Designing a minibinder against a bacterial lysozyme

The target, lysozyme from a Gammaproteobacteria bacterium: MNTDTFNEMTQEIKADEGVINEVYLDHLGLPTVGIGHLIREDDPENGLAVGTKIDSERVHELFEADLYTCVAETKLLYPQFEELPAEAQKILCNMMFNMGRPRLSRFHKMKKAVDSSDWTEAANQMLDSKWAKQVPNRANRLIERMKNIQT

The starting binder, 70 residues long: MTLWERYQALSEEQRVELLRKVAKIFDYDIDDPDDSDGLDPDDPDDVEDFLENFEFYFKRYPKIFERLIR

Computed backbone of the complex, before any changes:
Amino acid sequence: MNTDTFNEMTQEIKADEGVINEVYLDHLGLPTVGIGHLIREDDPENGLAVGTKIDSERVHELFEADLYTCVAETKLLYPQFEELPAEAQKILCNMMFNMGRPRLSRFHKMKKAVDSSDWTEAANQMLDSKWAKQVPNRANRLIERMKNIQT
Amino acid sequence: MTLWERYQALSEEQRVELLRKVAKIFDYDIDDPDDSDGLDPDDPDDVEDFLENFEFYFKRYPKIFERLIR
Repeated sequence: MNTDTFNEMTQEIKADEGVINEVYLDHLGLPTVGIGHLIREDDPENGLAVGTKIDSERVHELFEADLYTCVAETKLLYPQFEELPAEAQKILCNMMFNMGRPRLSRFHKMKKAVDSSDWTEAANQMLDSKWAKQVPNRANRLIERMKNIQT
Repeated sequence: MTLWERYQALSEEQRVELLRKVAKIFDYDIDDPDDSDGLDPDDPDDVEDFLENFEFYFKRYPKIFERLIR
């Protein structure tokens, strides 16, 4: 992933996730901080009460580490990642950041479509999901972009 | 015994039960297994594939999964 594409992905994920400089609960009731960072047992933030303020520099540090993990895990599911169109790279990483590796790995038909550069079918498989119903605004935007990838 | 060792010692029936708990907590789609992100708990290959990809979360979030294995 080139630097310009990474920077675009970073801004898109930040906008989709939002920034909360305190400990909060995500939509599943799990302790979270910053830009969608699920708090781990070995994080210094582990055990902090909801509403505990967290320094913005720490929030940025967590987000940057999570972005590198996101790209690395996306490459595990899509070994040809570096050869994909920049638009597909950004879409797949946004989905990875949003849902995580276990859920994204279930999209077997989308992966087959991406592997075949069938962007219309990839978009159809994104739509045919519980994920698309749970986050319809984010999903519909990413689906439209996937569909419009020029081959 | 580590959390990972307890997970690996689970029977097939216990792994399916763990999968159902995980699916409920993380809101995975077991109601429509034909969706792209669908999961069929009665298909052993689906269960195995899902749990292999979820193993990283066992290591990353051990307290969450300690509650699931009890």

The site centers on the target's basic stretch from R101 to R106. A binder loop rich in aspartates reaches target R103 and K130, while the binder's third helix lies along target R101, P102 and R106. Binder residues 60 to 63 meet a target loop carrying L38, R40 and E41.

All structures here are computed, and each mutation's effect on binding is calculated rather than measured. Every round mutates the best design so far, called the template, and is compared with it.

1. Q: What do Y28V and S36P do to the starting binder? A: Predicted binding is much stronger, and both enter the template. In the binder loop, V28 keeps the tyrosine's contact with target R103 and adds R106. P36 gives up serine's hydrogen bonds to target Q125 and D128 and rests against D128, while binder D27 gains a salt bridge to target R103. Proline may steady the loop, but neither mutation is tested alone.

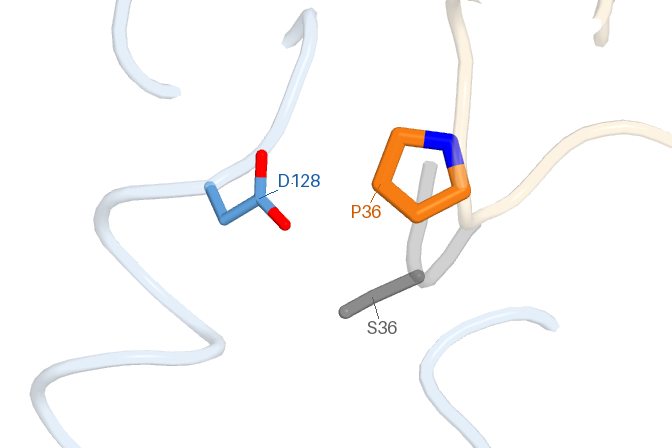
S36P beside target D128, with the old binder laid onto the new pose, the old side chain gray, the new one orange and the target blue. These views use one predicted model apiece and draw its polar contacts as dashes; only those that persist from model to model count as bonds in the text.

2. Q: How do L18F and Y61R fare? A: Computed binding goes down sharply, so the template stands. Binder position 18, in helix 2, has no lasting target contact either way. In a binder loop, Y61 lies against target L38 and R40 and hydrogen-bonds to the L38 backbone, whereas arginine only grazes L38 and I39. Losing the ring's packing is the likelier cause.

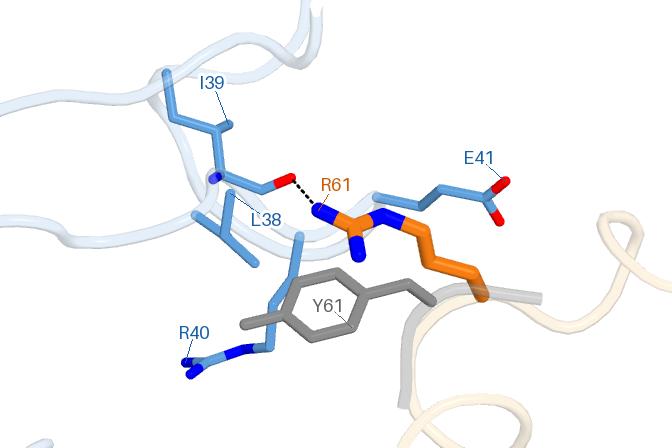
Y61R with target L38, I39, R40 and E41.

3. Q: What follows from L39Q and F50A? A: The pair comes out far behind in the prediction and is dropped. Binder loop residue L39 only brushes target R106, but F50 in helix 3 covers target P102 and R106. The variant cannot be placed reliably; removing two hydrophobic side chains may undermine the interface or the fold.

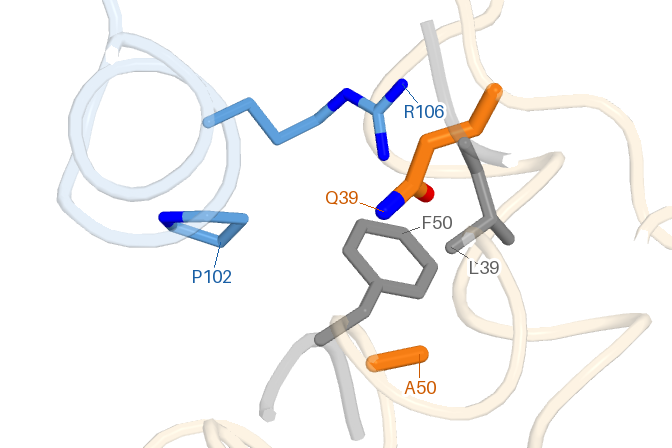
F50A and L39Q with target P102 and R106.

4. Q: What about F26Y with I64L? A: Predicted affinity falls, and neither is kept. Binder position 26 in helix 2 still meets target P102, and position 64 in helix 4 still meets target L30. Binder D27 loses its salt bridge to target R103, but the contacts give no clear explanation.

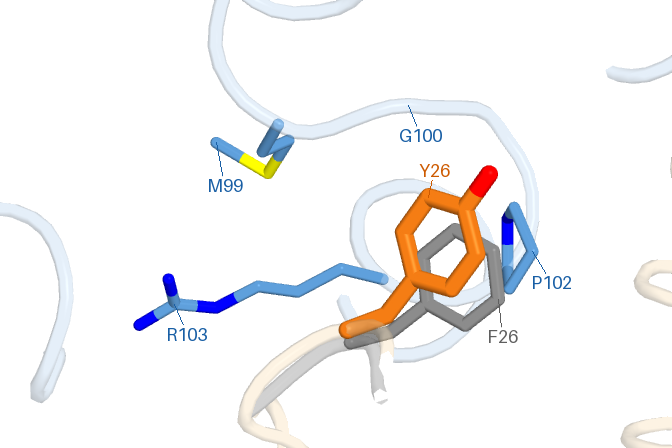
F26Y with target M99, G100, P102 and R103.

5. Q: What happens with D27L and I64V? A: The modelled interaction gets much weaker, leaving the template unchanged. Binder D27 pairs with target R103 and K130 and hydrogen-bonds to Q134, which a leucine side chain cannot do. Valine also shortens the side chain facing target L30. Either could matter, though the variant's placement is uncertain.

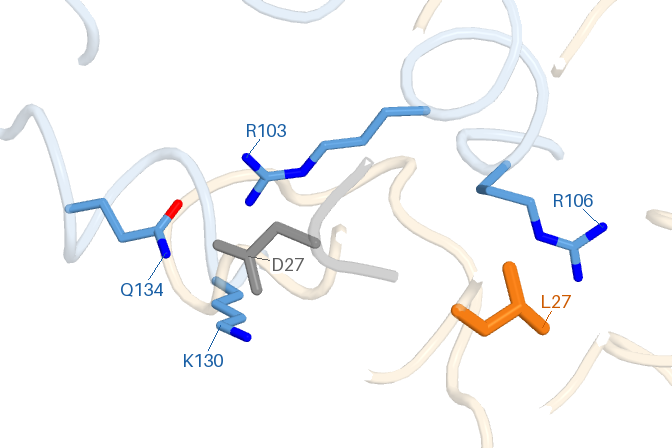
D27L laid onto the earlier pose, with target R103, K130 and Q134.

6. Q: How do D27Y, N53G and F56H compare with the template? A: They come out behind in the prediction and are discarded. Binder Y27 trades aspartate's salt bridges for packing and a hydrogen bond with target H27. In helix 3, G53 loses asparagine's hydrogen bond to target R101, while H56 gains one. The new bonds apparently fail to repay the losses.

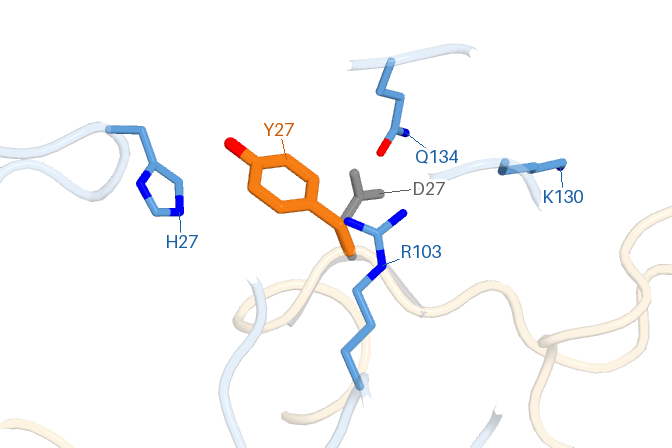
D27Y with target H27, R103, K130 and Q134.

7. Q: What is the effect of F26K and P62A? A: Predicted affinity falls steeply, and the template stays. Binder F26 sits against target P102, whereas P62 in helix 4 hardly reaches target E41. No dependable structure emerges, but lysine plausibly suffers by bringing positive charge near target R103.

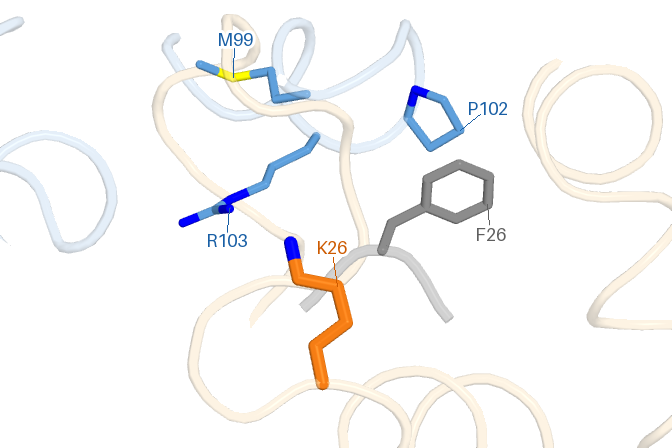
F26K laid onto the earlier pose, with target M99, P102 and R103.

8. Q: Where do L39I and D49A lead? A: Predicted binding is far weaker, so both are set aside. Binder L39 only skims target R106, as D49 in helix 3 does R106 and H108. These light contacts explain little, and the variant has no reliable placement. Losing negative charge beside the arginine may contribute.

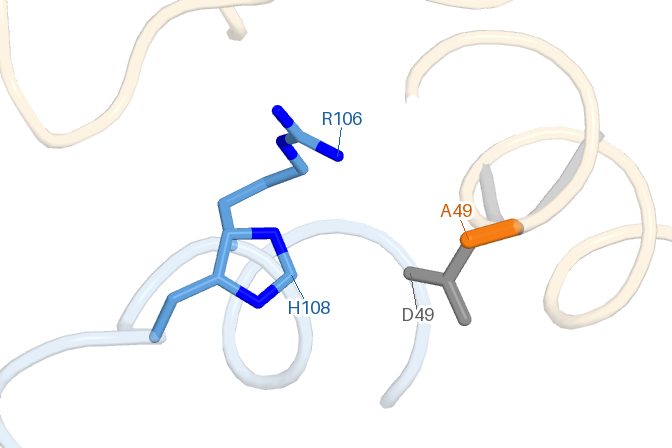
D49A laid onto the earlier pose, with target R106 and H108.

9. Q: What does F26Y do alongside D27G? A: Computed binding goes down heavily, and the template holds. Binder Y26 stays on target P102 and adds a backbone hydrogen bond to R103. Glycine, however, forfeits aspartate's bonds to target R103, K130 and Q134, and binder V28 leaves target R103 and R106, suggesting a loosened loop.

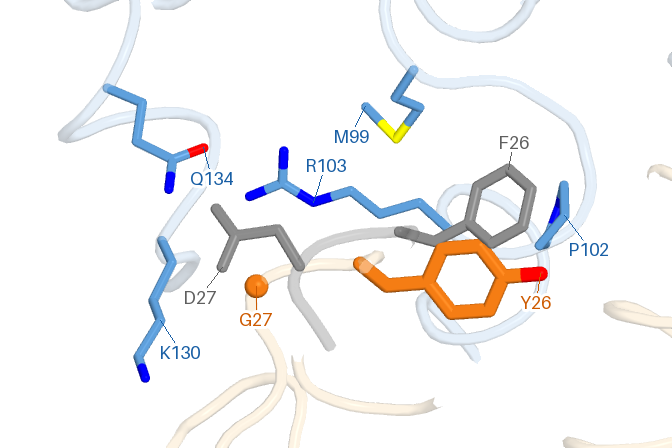
F26Y and D27G with target P102, R103, K130 and Q134.

10. Q: How do D46W and Y61V turn out? A: The modelled interaction gets far weaker, and neither is retained. Tryptophan cannot reproduce the salt bridge from binder D46, in helix 3, to target R106. Valine lacks tyrosine's reach across target L38 and R40. Both explanations are tentative, since the variant's position is unresolved.

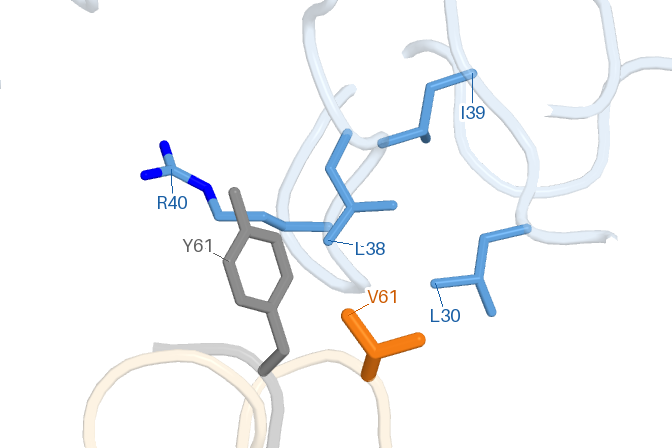
Y61V with target L30, L38, I39 and R40.

11. Q: What about D49E with K63S? A: Predicted affinity rises, and both join the template. Where aspartate scarcely reaches, binder E49 forms a salt bridge with target R106 and a hydrogen bond with H108, probably thanks to its extra methylene. In helix 4, S63 replaces lysine's packing against target E41 with a hydrogen bond. Either mutation could supply the gain.

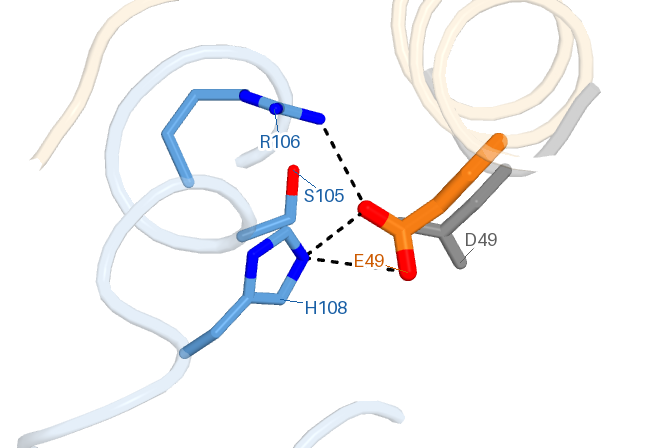
D49E with target S105, R106 and H108.

12. Q: What comes of I25V and Y61R? A: Computed binding goes down, so the pair is dropped. In helix 2, binder V25 grazes target L28, where isoleucine grazes H27 too. R61 keeps tyrosine's contacts with target L38 and R40, so the contacts leave the decline unexplained, although positive charge beside R40 may be unfavorable.

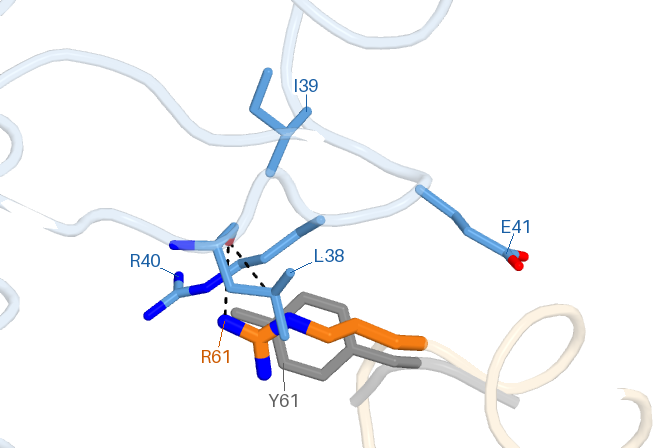
Y61R beside the target loop from L38 to E41.

13. Q: How does the template respond to D27G and D45A? A: Predicted binding is weaker, and neither carries forward. Glycine loses the salt bridge from binder D27 to target R103, and neighboring V28 loses target R106. Binder position 45 in helix 3 makes no persistent contact, which points toward D27G, though both mutations remove negative charge.

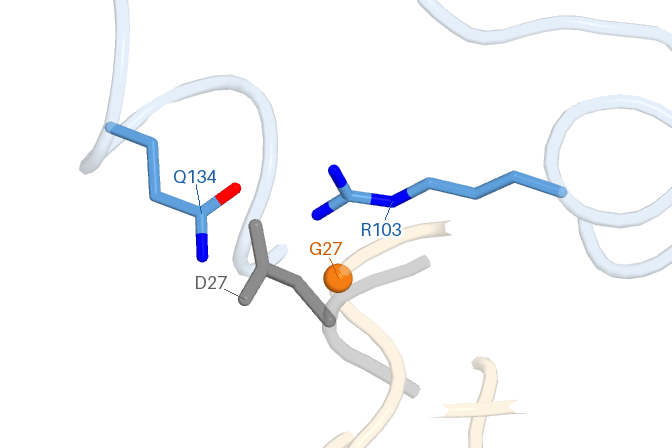
D27G with target R103 and Q134.

14. Q: What do F26Y, F56P and Y61R do together? A: They come out far behind in the prediction, and the template remains. Binder Y26 preserves phenylalanine's contacts. P56 keeps target R101 but loses E73 and L76, and proline may distort helix 3. R61 moves from target L38 and R40 to P31, I39 and N46, where its new hydrogen bonds seem insufficient compensation.

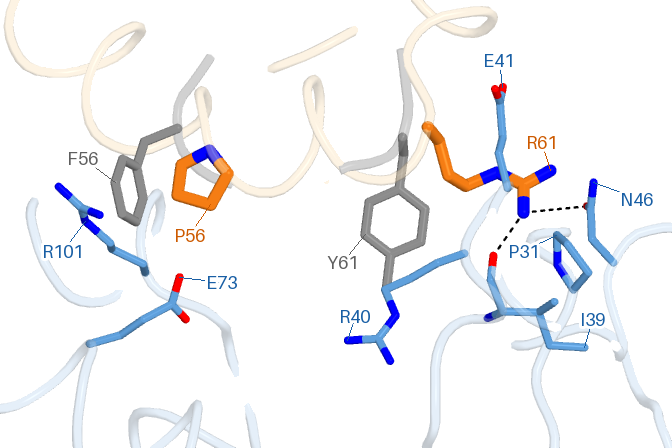
Y61R and F56P with target P31, I39, R40, N46, E73 and R101.

15. Q: What happens with F26Y, D35V and D46E? A: The modelled interaction gets stronger, and all three enter the template. Binder Y26 now lies against target G100 as well as P102. E46 keeps the salt bridge to target R106 and adds packing there. Loop position 35 stays marginal, but adjacent P36 gains target F107 and Q125. Broader packing may outweigh the hydrogen bonds lost by binder N53, with no single mutation isolated.

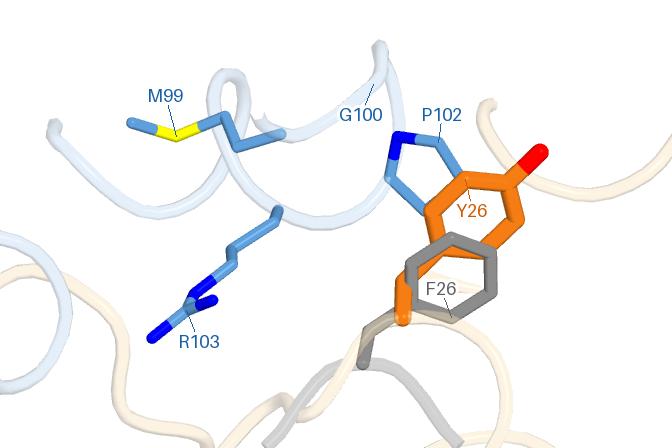
F26Y beside target M99, G100, P102 and R103.

16. Q: How do D27H, F50Y and Y61P fare? A: Predicted affinity falls a long way, and none is kept. The variant cannot be positioned with confidence. Histidine probably sacrifices binder D27's salt bridge to target K130, tyrosine adds a hydroxyl near target P102, and proline removes the aromatic ring covering target L38 and R40.

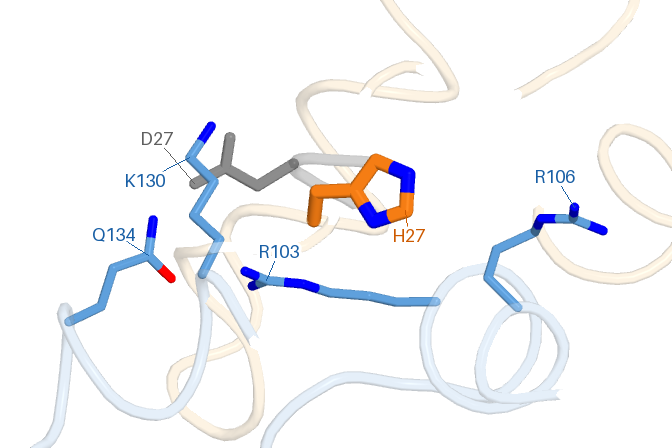
D27H laid onto the earlier pose, with target R103, K130 and Q134.

17. Q: What follows from P36S, D37E and S63L? A: Computed binding goes down greatly, so the template stands. Binder S36 regains hydrogen bonds to the target backbone at Q125 and D128, and E37 keeps aspartate's contacts, including the salt bridge to target R103. L63 touches target E41 without serine's hydrogen bond. The contacts hardly account for so large a drop; lost loop rigidity or crowding by glutamate might.

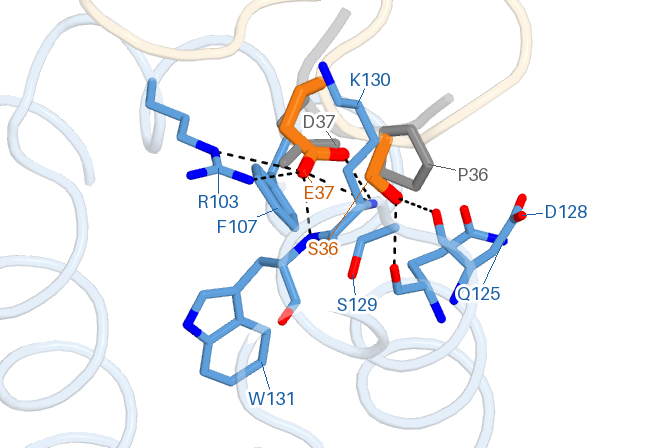
D37E and P36S with target R103, F107, Q125, D128, K130 and W131.

18. Q: What is the effect of D29F and P36E? A: Predicted binding is much weaker, and both are discarded. Binder loop position 29 still touches target K130. E36 adds hydrogen bonds to the target backbone at K109 and M110, but binder D27 loses target K130 and Q134 while pairing with R103. Replacing proline may rearrange the loop, and it puts an acid beside target D128.

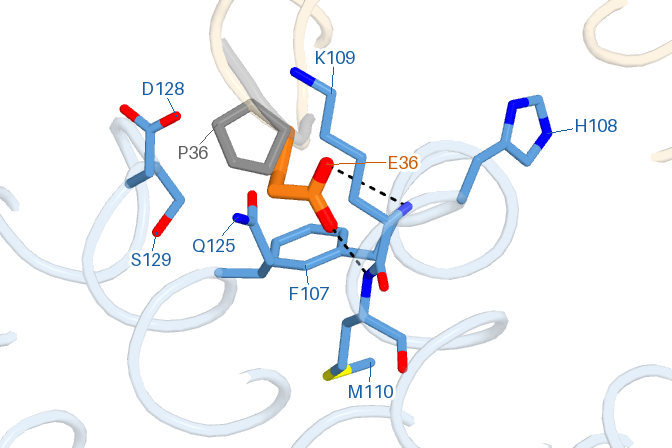
P36E with target F107, K109, M110, Q125 and D128.

19. Q: Where do F50G and Y61R lead? A: The modelled interaction gets much weaker, and the template is unchanged. The binder loses the rings that meet target P102 and the L38 and R40 patch, and glycine may destabilize helix 3. Without a trustworthy placement, the cause remains an inference.

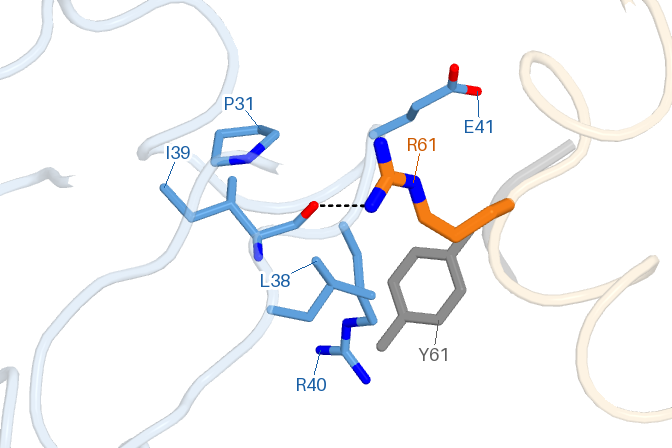
Y61R with target P31, L38, I39, R40 and E41.

The best design comes from round 15 and carries F26Y, Y28V, D35V, S36P, D46E, D49E and K63S. Its predicted binding is far stronger than the starting binder's, and its interface is modelled with confidence.

Its sequence: MTLWERYQALSEEQRVELLRKVAKIYDVDIDDPDVPDGLDPDDPDEVEEFLENFEFYFKRYPSIFERLIR

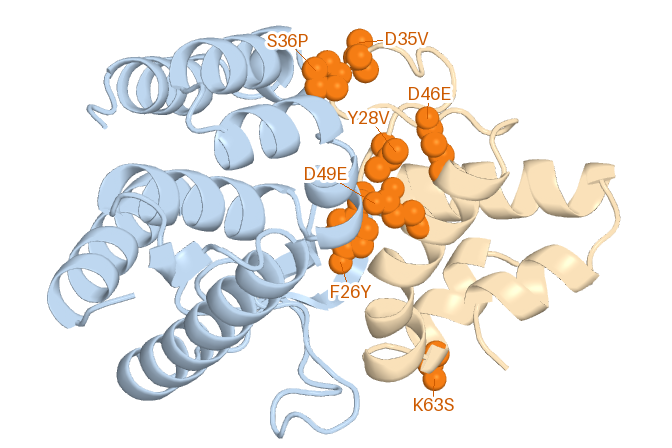
The final complex, with the target pale blue, the binder pale orange and side chains that differ from the start as orange spheres.

For this target, the predictions favor acids facing its basic residues. Binder D27 pairs with target K130, D37 with target R103, and the longer E46 and E49 with target R106. They also favor aromatic rings at binder positions 26, 50, 54 and 56 around target P102, and tyrosine at 61 against target L38 and R40. Compact V28 and rigid P36 appear to suit the binder loop, and small, polar S63 suits target E41.

Because the mutations come in groups, these preferences are inferred. The predictions argue against removing the acids at binder positions 27, 46 and 49, replacing P36, stripping the rings from 50 or 61, putting positive charge at 26 or 61, and introducing glycine or proline into helix 3.